Researcher: The target is a bacterial cupin domain protein: MQYRRKQLGAAAKGRKLGCSLMELPSGKHAWPRHYHLANEEAYVILSGTGRLRLGEDTLVVKAGDYVALPVGAAGAHQLLNDGDAPLRYLAFSTMLEPDVMVYSDSEKVVVSAGSAPGGDKAARTLFTTLPLSAEVDYWSGEER

The starting binder is a nanobody, numbered sequentially along its chain: EVQLVESGGGLVQAGGSLRLSCVASGINFAKSLLAWYRQPPGNERDWVATIDPKSSNIADSVKGRFTVSRDNAKNTLYLQMNSLEPEDTATYYCWDFNKDIWGQGTLVTVSS

Modelled complex:
């Protein structure tokens, strides 16, 4: 990952609404494409331009844009800076737990409980990354 | 399987032209966001151009000299490079944003 992140919400002791200031250099992309099952996200573009994969679409984003990133596959997203200037934006998220993050391109999930994704690591009761290929039968490993 | 294969690189004199090709398979090419990047010797990979179904963008350092285009019937992305300079010497890569897959690159060397 080749971006700068400053967590603003946590620094101000916010617990329910996450907010980070992001700076993405020219030609770089943020996190792998993903969506959440519990937490809604949003971006507010402060400066620069970029391209956002959102669900099945690709959008041009620019300063002043608000982008809603809903739960579920329709909110699957990934942001690319395809401009010469740095792309600066606020990244918002609800801070619900448990949550599941789905990475469709790499066919894996991240499960987070006890703390929301990006929340207090010491409060985590479950935080694990699993390939979807690890699916097992419900009764596997259970005695008769 | 997703695969991107670049070709068209080589040695060219300053002021010359080259056209790079990137043949794609295993992607929805007509709807993809595709890009060219280049990596000069000893340097990081830099963005050069992007193209999607509706628009394209070119890095300021090559604007007016390079043009990005595509042929959906051939699943091929192109980079037309004109007025080449020694500073354009690099390995050129194609990239599919939707799948986050890179080609293996094609070397362009521009001699003075």
């Amino acid at each position: 990952m080749q971006y700068r992140r400053k967590q603003l919400g946590a620094a101000a002791k916010g617990r329910k609404l996450g907010c980070s200031l992001m700076e993405l250099p020219s030609g770089k992309h943020a996190w792998p494409r993903h969506y959440h099952l519990a937490n809604e996200e949003a971006y507010v573009i402060l400066s620069g331009t970029g391209r956002l994969r959102l669900g099945e679409d690709t959008l041009v984003v620019k300063a002043g844009d608000y982008v809603a990133l809903p739960v579920g596959a329709a909110g699957a997203h990934q942001l690319l800076n395809d401009g010469d200037a740095p792309l600066r934006y606020l990244a918002f998220s609800t801070m619900l737990e448990p949550d599941v993050m789905v990475y469709s391109d790499s066919e894996k999930v991240v499960v987070s409980a006890g703390s929301a994704p990006g929340g207090d690591k010491a409060a985590r009761t479950l935080f694990t990354t699993l390939p979807l290929s690890a699916e097992v039968d419900y009764w596997s490993g259970e005695e008769r | 399987e997703v695969q991107l294969v670049e070709s068209g690189g080589g040695l060219v004199q300053a002021g010359g032209s080259l056209r790079l090709s990137c043949v794609a398979s295993g992607i929805n090419f007509a709807k993809s966001l595709l890009a060219w990047y280049r990596q000069p010797p000893g340097n990081e990979r830099d963005w050069v151009a992007t193209i999607d179904p509706k628009s394209s963008n070119i890095a300021d350092s090559v604007k007016g000299r390079f043009t990005v285009s595509r042929d959906n019937a051939k699943n091929t992305l192109y980079l037309q490079m004109n007025s080449l300079e020694p500073e354009d010497t690099a390995t050129y890569y194609c990239w599919d944003f939707n799948k986050d897959i890179w080609g293996q690159g094609t070397l362009v060397t521009v001699s003075s």

Where does it sit?

Modeller: Across target strands bearing R51, R53, Q78 and L80, and loops bearing G27, H29, D82 and D84. These structures and outcomes are all predictions, with no affinity measurements behind them.

Researcher: The first step makes W95P and D100N in CDR3. How does it fare?

Modeller: It scores above the start and becomes the incumbent. Binder W95 lay against target H29 and L80; neither new residue keeps a steady contact. Binder F97 leaves target R53 and Q78, while binder L33, D52 and N98 gain packing against target R53, T58 and D105, respectively. That resettling may explain the gain, but neither edit can be credited alone.

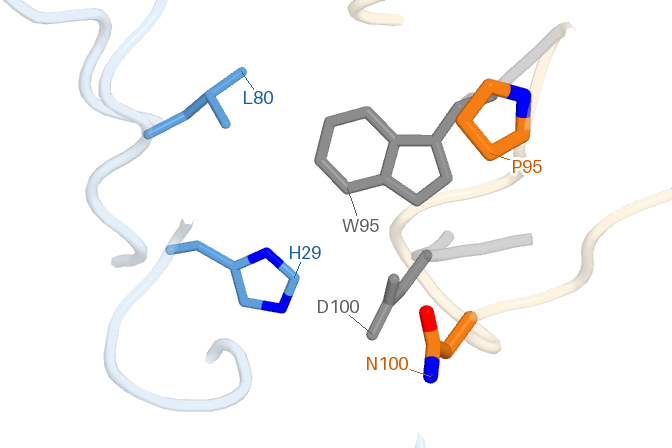
W95P and D100N, with old side chains gray, new ones orange, and target H29 and L80 blue. Dashes in these pictures mark polar contacts in a single prediction; the text follows the consensus of the predictions, so the two can differ.

Researcher: What about L33Y in CDR1?

Modeller: Far below the incumbent. Leucine rests against target R51 and R53, whereas tyrosine yields no reliable pose. Its ring may be too bulky beside those arginines.

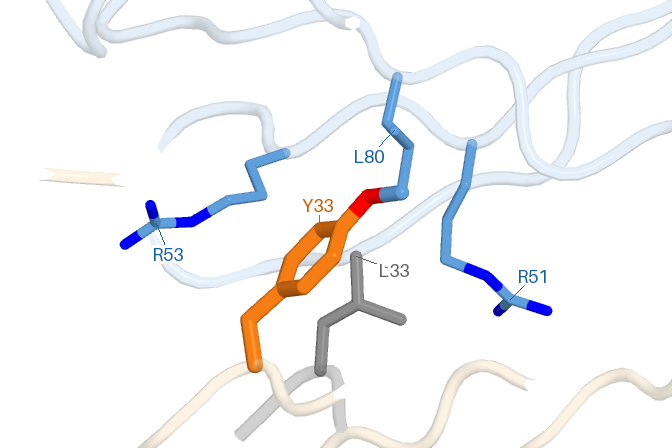
L33Y with target R51, R53 and L80.

Researcher: And T50E with A59T, in CDR2?

Modeller: The pair scores far below, with no dependable placement. Binder T50 hydrogen-bonds to target D82, so glutamate could bring two negative charges together, though this step cannot separate the edits.

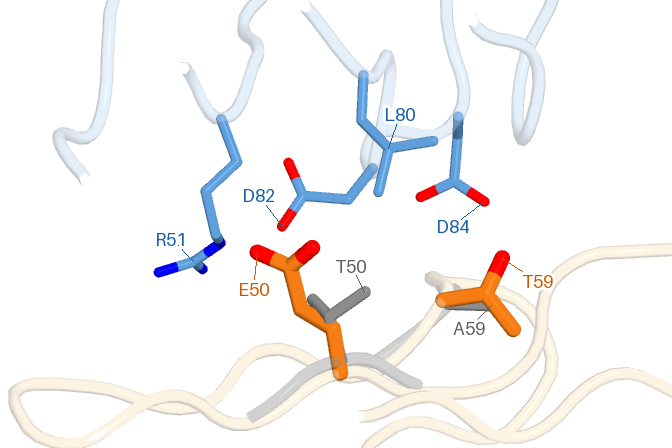
T50E and A59T laid onto the earlier pose, with target R51, L80, D82 and D84.

Researcher: N57V, in the same loop?

Modeller: It falls far below the incumbent. Asparagine hydrogen-bonds to the backbone of target D82, which valine's side chain cannot do. Binder T50 also loses its bond to that aspartate, suggesting the two contacts support each other.

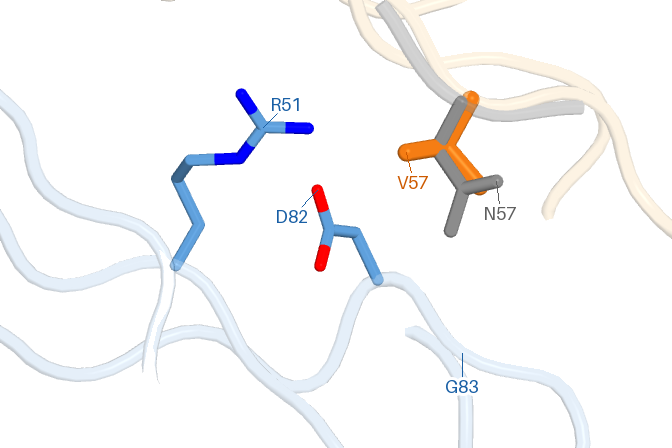
N57V with target R51, D82 and G83.

Researcher: What does A59T do alone?

Modeller: It scores above the incumbent and is carried forward. Alanine only grazed target D84; threonine adds a hydroxyl and a hydrogen bond to it, the likely source of the gain. This also implicates T50E in the earlier pair's drop.

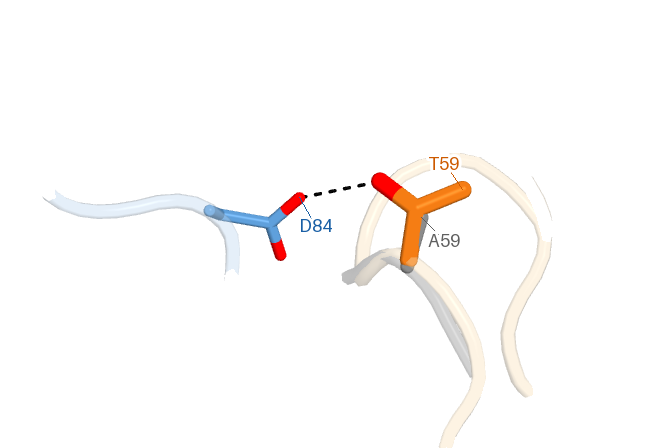
A59T beside target D84.

Researcher: Next, N57S with F97W in CDR3?

Modeller: That scores below. Serine trades the backbone bond for hydrogen bonds to target R51 and D82, and tryptophan covers target Q78 as well as L80. But binder T50 loses its hydrogen bond, and binder L33 and N98 leave target R53 and D105. The larger ring may displace its neighbours.

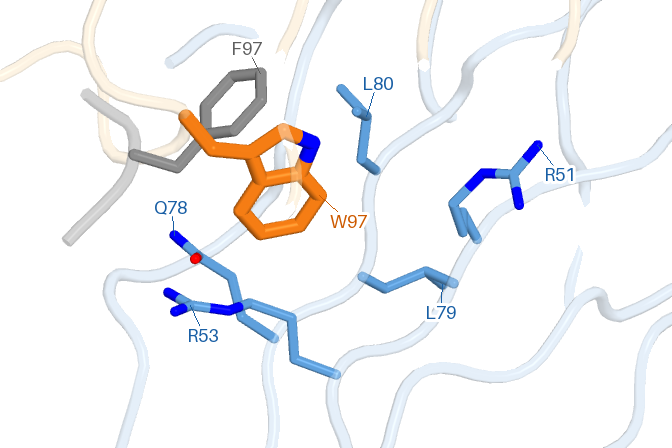
F97W with target R51, R53, Q78 and L80.

Researcher: How about L33P and N57D?

Modeller: Far below the incumbent, and no trustworthy pose emerges. Proline would shorten leucine's reach toward the target arginines, while aspartate would replace a hydrogen-bond donor with a negative charge beside target D82. Either could be responsible.

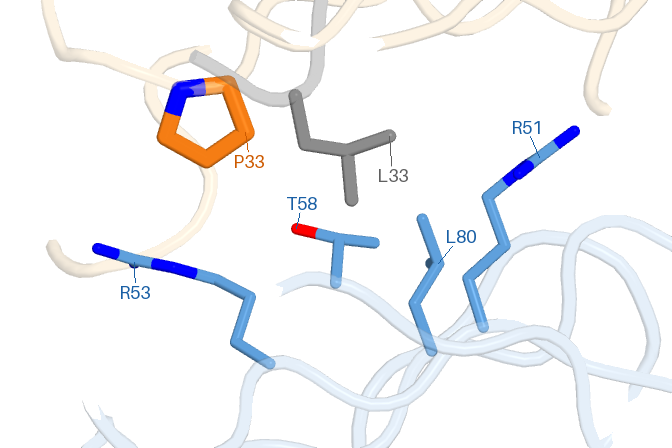
L33P with target R51, R53, T58 and L80.

Researcher: And T59V?

Modeller: Valine scores below threonine. It is similar in shape but has a methyl in place of the hydroxyl, and the hydrogen bond to target D84 disappears. That argues for the hydroxyl being what matters.

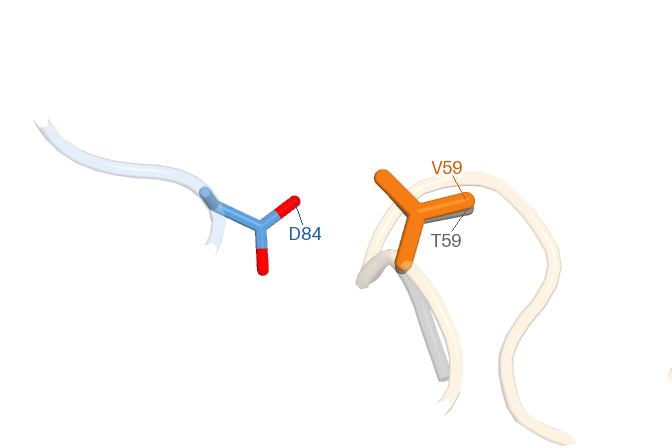
T59V beside target D84.

Researcher: What happens with S55E and T59K, both in CDR2?

Modeller: They score below the incumbent. Glutamate gives up serine's hydrogen bond to target R51 and lies against target V60. Lysine replaces threonine's bond to target D84 with a salt bridge, and binder T50 gains a bond to target R51. Apparently these do not repay the losses, perhaps because charged groups are costly to strip of water.

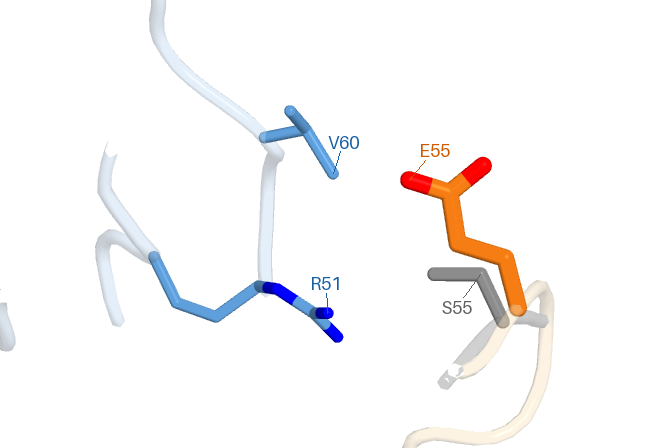
S55E with target R51 and V60.

Researcher: S56T in CDR2, with the reversal P95W?

Modeller: This step also lands below. Binder position 56 only brushes target R51 either way. Tryptophan regains target H29 and L80, and binder F97 regains target R53 and Q78, but the packing acquired in the first step is lost. Tryptophan may favor the earlier seating, although S56T could contribute to the drop.

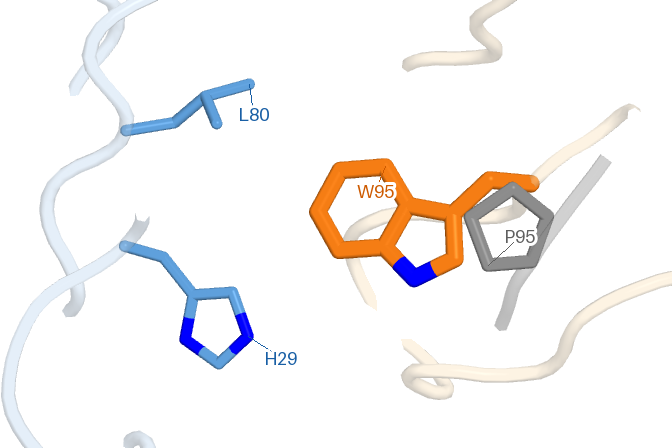
P95W with target H29 and L80.

Researcher: And N57S by itself?

Modeller: It scores about level, so the incumbent keeps asparagine. Serine's hydrogen bonds to target R51 and D82 seem to substitute for the old backbone bond. That points to F97W, at least alongside serine, as the liability in their shared step.

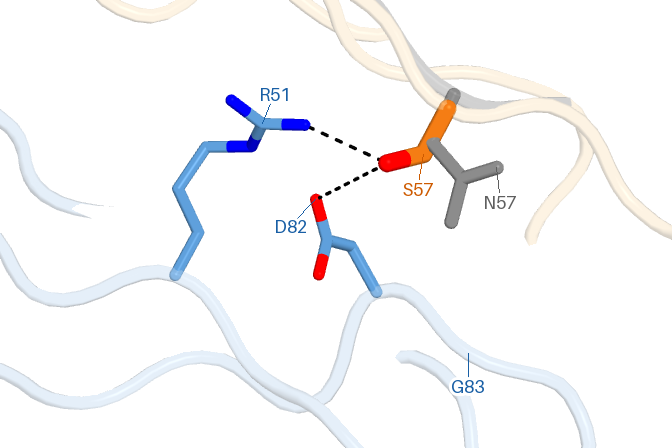
N57S with target R51, D82 and G83.

Researcher: What of S56I with N98F in CDR3?

Modeller: Together they score far below. Isoleucine makes no lasting contact. Binder N98 had hydrogen-bonded to target R53 and rested against target D105; phenylalanine instead lies on target R53, Q78 and L80. Binder L33 and D52 also lose packing, so the ring may shift the interface, but the edits are not separated.

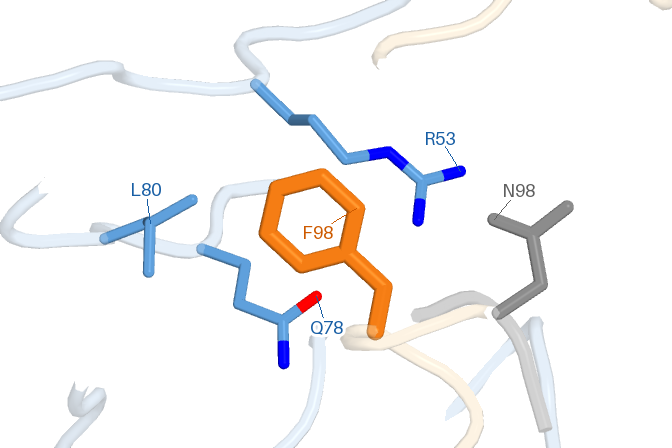
N98F, with the old binder laid onto the new pose, beside target R53, Q78 and L80.

Researcher: T50F and N98Y?

Modeller: Far below again, without a credible pose. Both replace small hydrogen-bonding side chains, facing target D82 and R53 respectively, with large rings. Crowding is plausible, but there are no new contacts to confirm it.

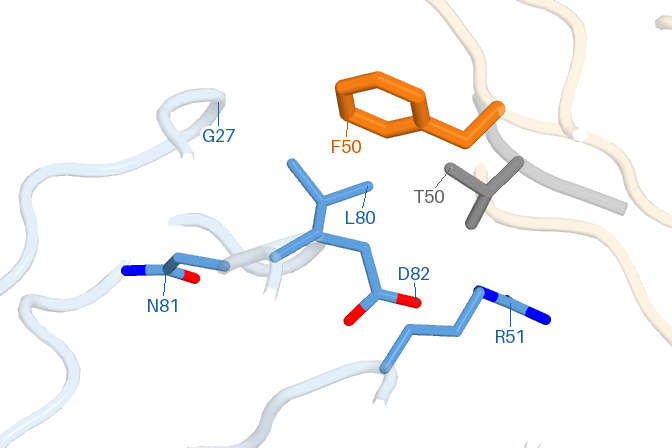
T50F with target G27, R51, L80 and D82.

Researcher: How do S56T and T59N do?

Modeller: They score far below the incumbent, and the binder's placement is uncertain. Asparagine may fail to reproduce threonine's bond to target D84, but the old contacts do not explain so large a drop.

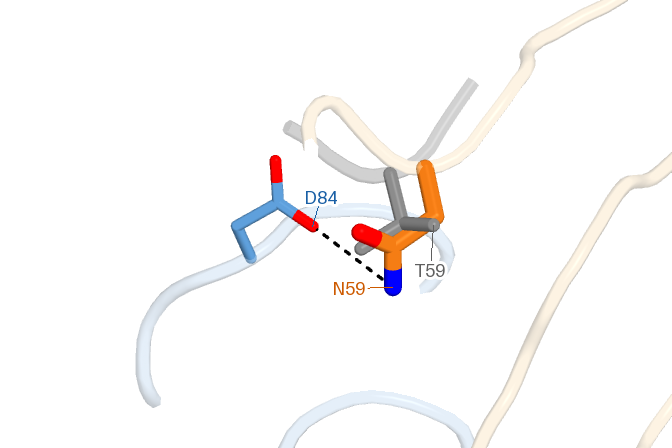
T59N beside target D84.

Researcher: T50V with T59G?

Modeller: That design ends up far below, with no settled pose. The edits remove the hydroxyls facing target D82 and D84, which probably loosens the hold on that acidic loop.

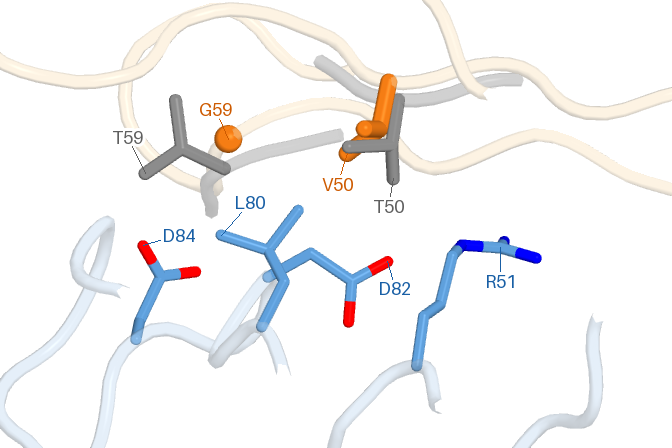
T50V and T59G with target R51, L80, D82 and D84.

Researcher: And T50L alone?

Modeller: It too scores far below and lacks a reliable pose. Leucine is larger than threonine and cannot replace its hydrogen bond to target D82. Every replacement tried here fits a need for a small hydroxyl-bearing side chain, though only this edit isolates the position.

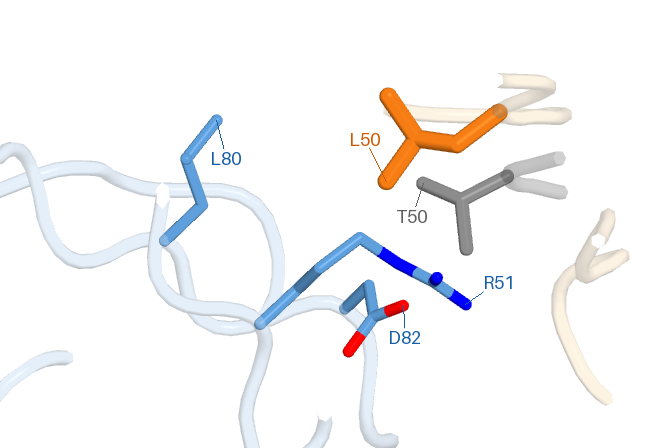
T50L with target R51, L80 and D82.

Researcher: Which design is best overall?

Modeller: The one carrying A59T, W95P and D100N. It scores far above the start, with a moderately confident predicted interface. Its sequence is: EVQLVESGGGLVQAGGSLRLSCVASGINFAKSLLAWYRQPPGNERDWVATIDPKSSNITDSVKGRFTVSRDNAKNTLYLQMNSLEPEDTATYYCPDFNKNIWGQGTLVTVSS

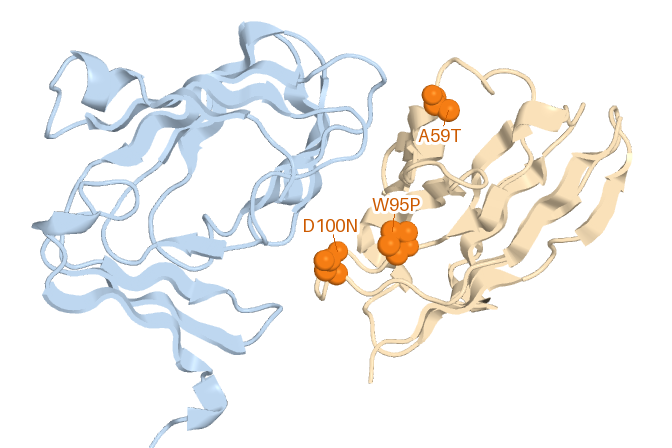
The final complex, with the target pale blue, the binder pale orange and side chains that differ from the start as orange spheres.

Researcher: So what does this target want from a binder?

Modeller: The predictions favor small, neutral hydrogen-bonding side chains against its acidic loop: binder T50 and asparagine or serine at 57 for target D82, and binder T59 for target D84. Around target R51, they retain binder L33 for packing, D52 for a salt bridge and S55 for a hydrogen bond. In CDR3, they favor F97 on target L80 and polar N98 by target R53 and D105, with P95 and N100 as a pair. The binder's framework aromatics Y37 and W47 cover target G27, though they, like binder D52, are never varied.

The predictions argue against bulky, acidic or hydrophobic replacements at binder position 50, valine at 57, tyrosine at 33 and losing the hydroxyl at 59. Paired edits also caution against larger rings at 97 and 98, where added packing comes with contacts lost elsewhere.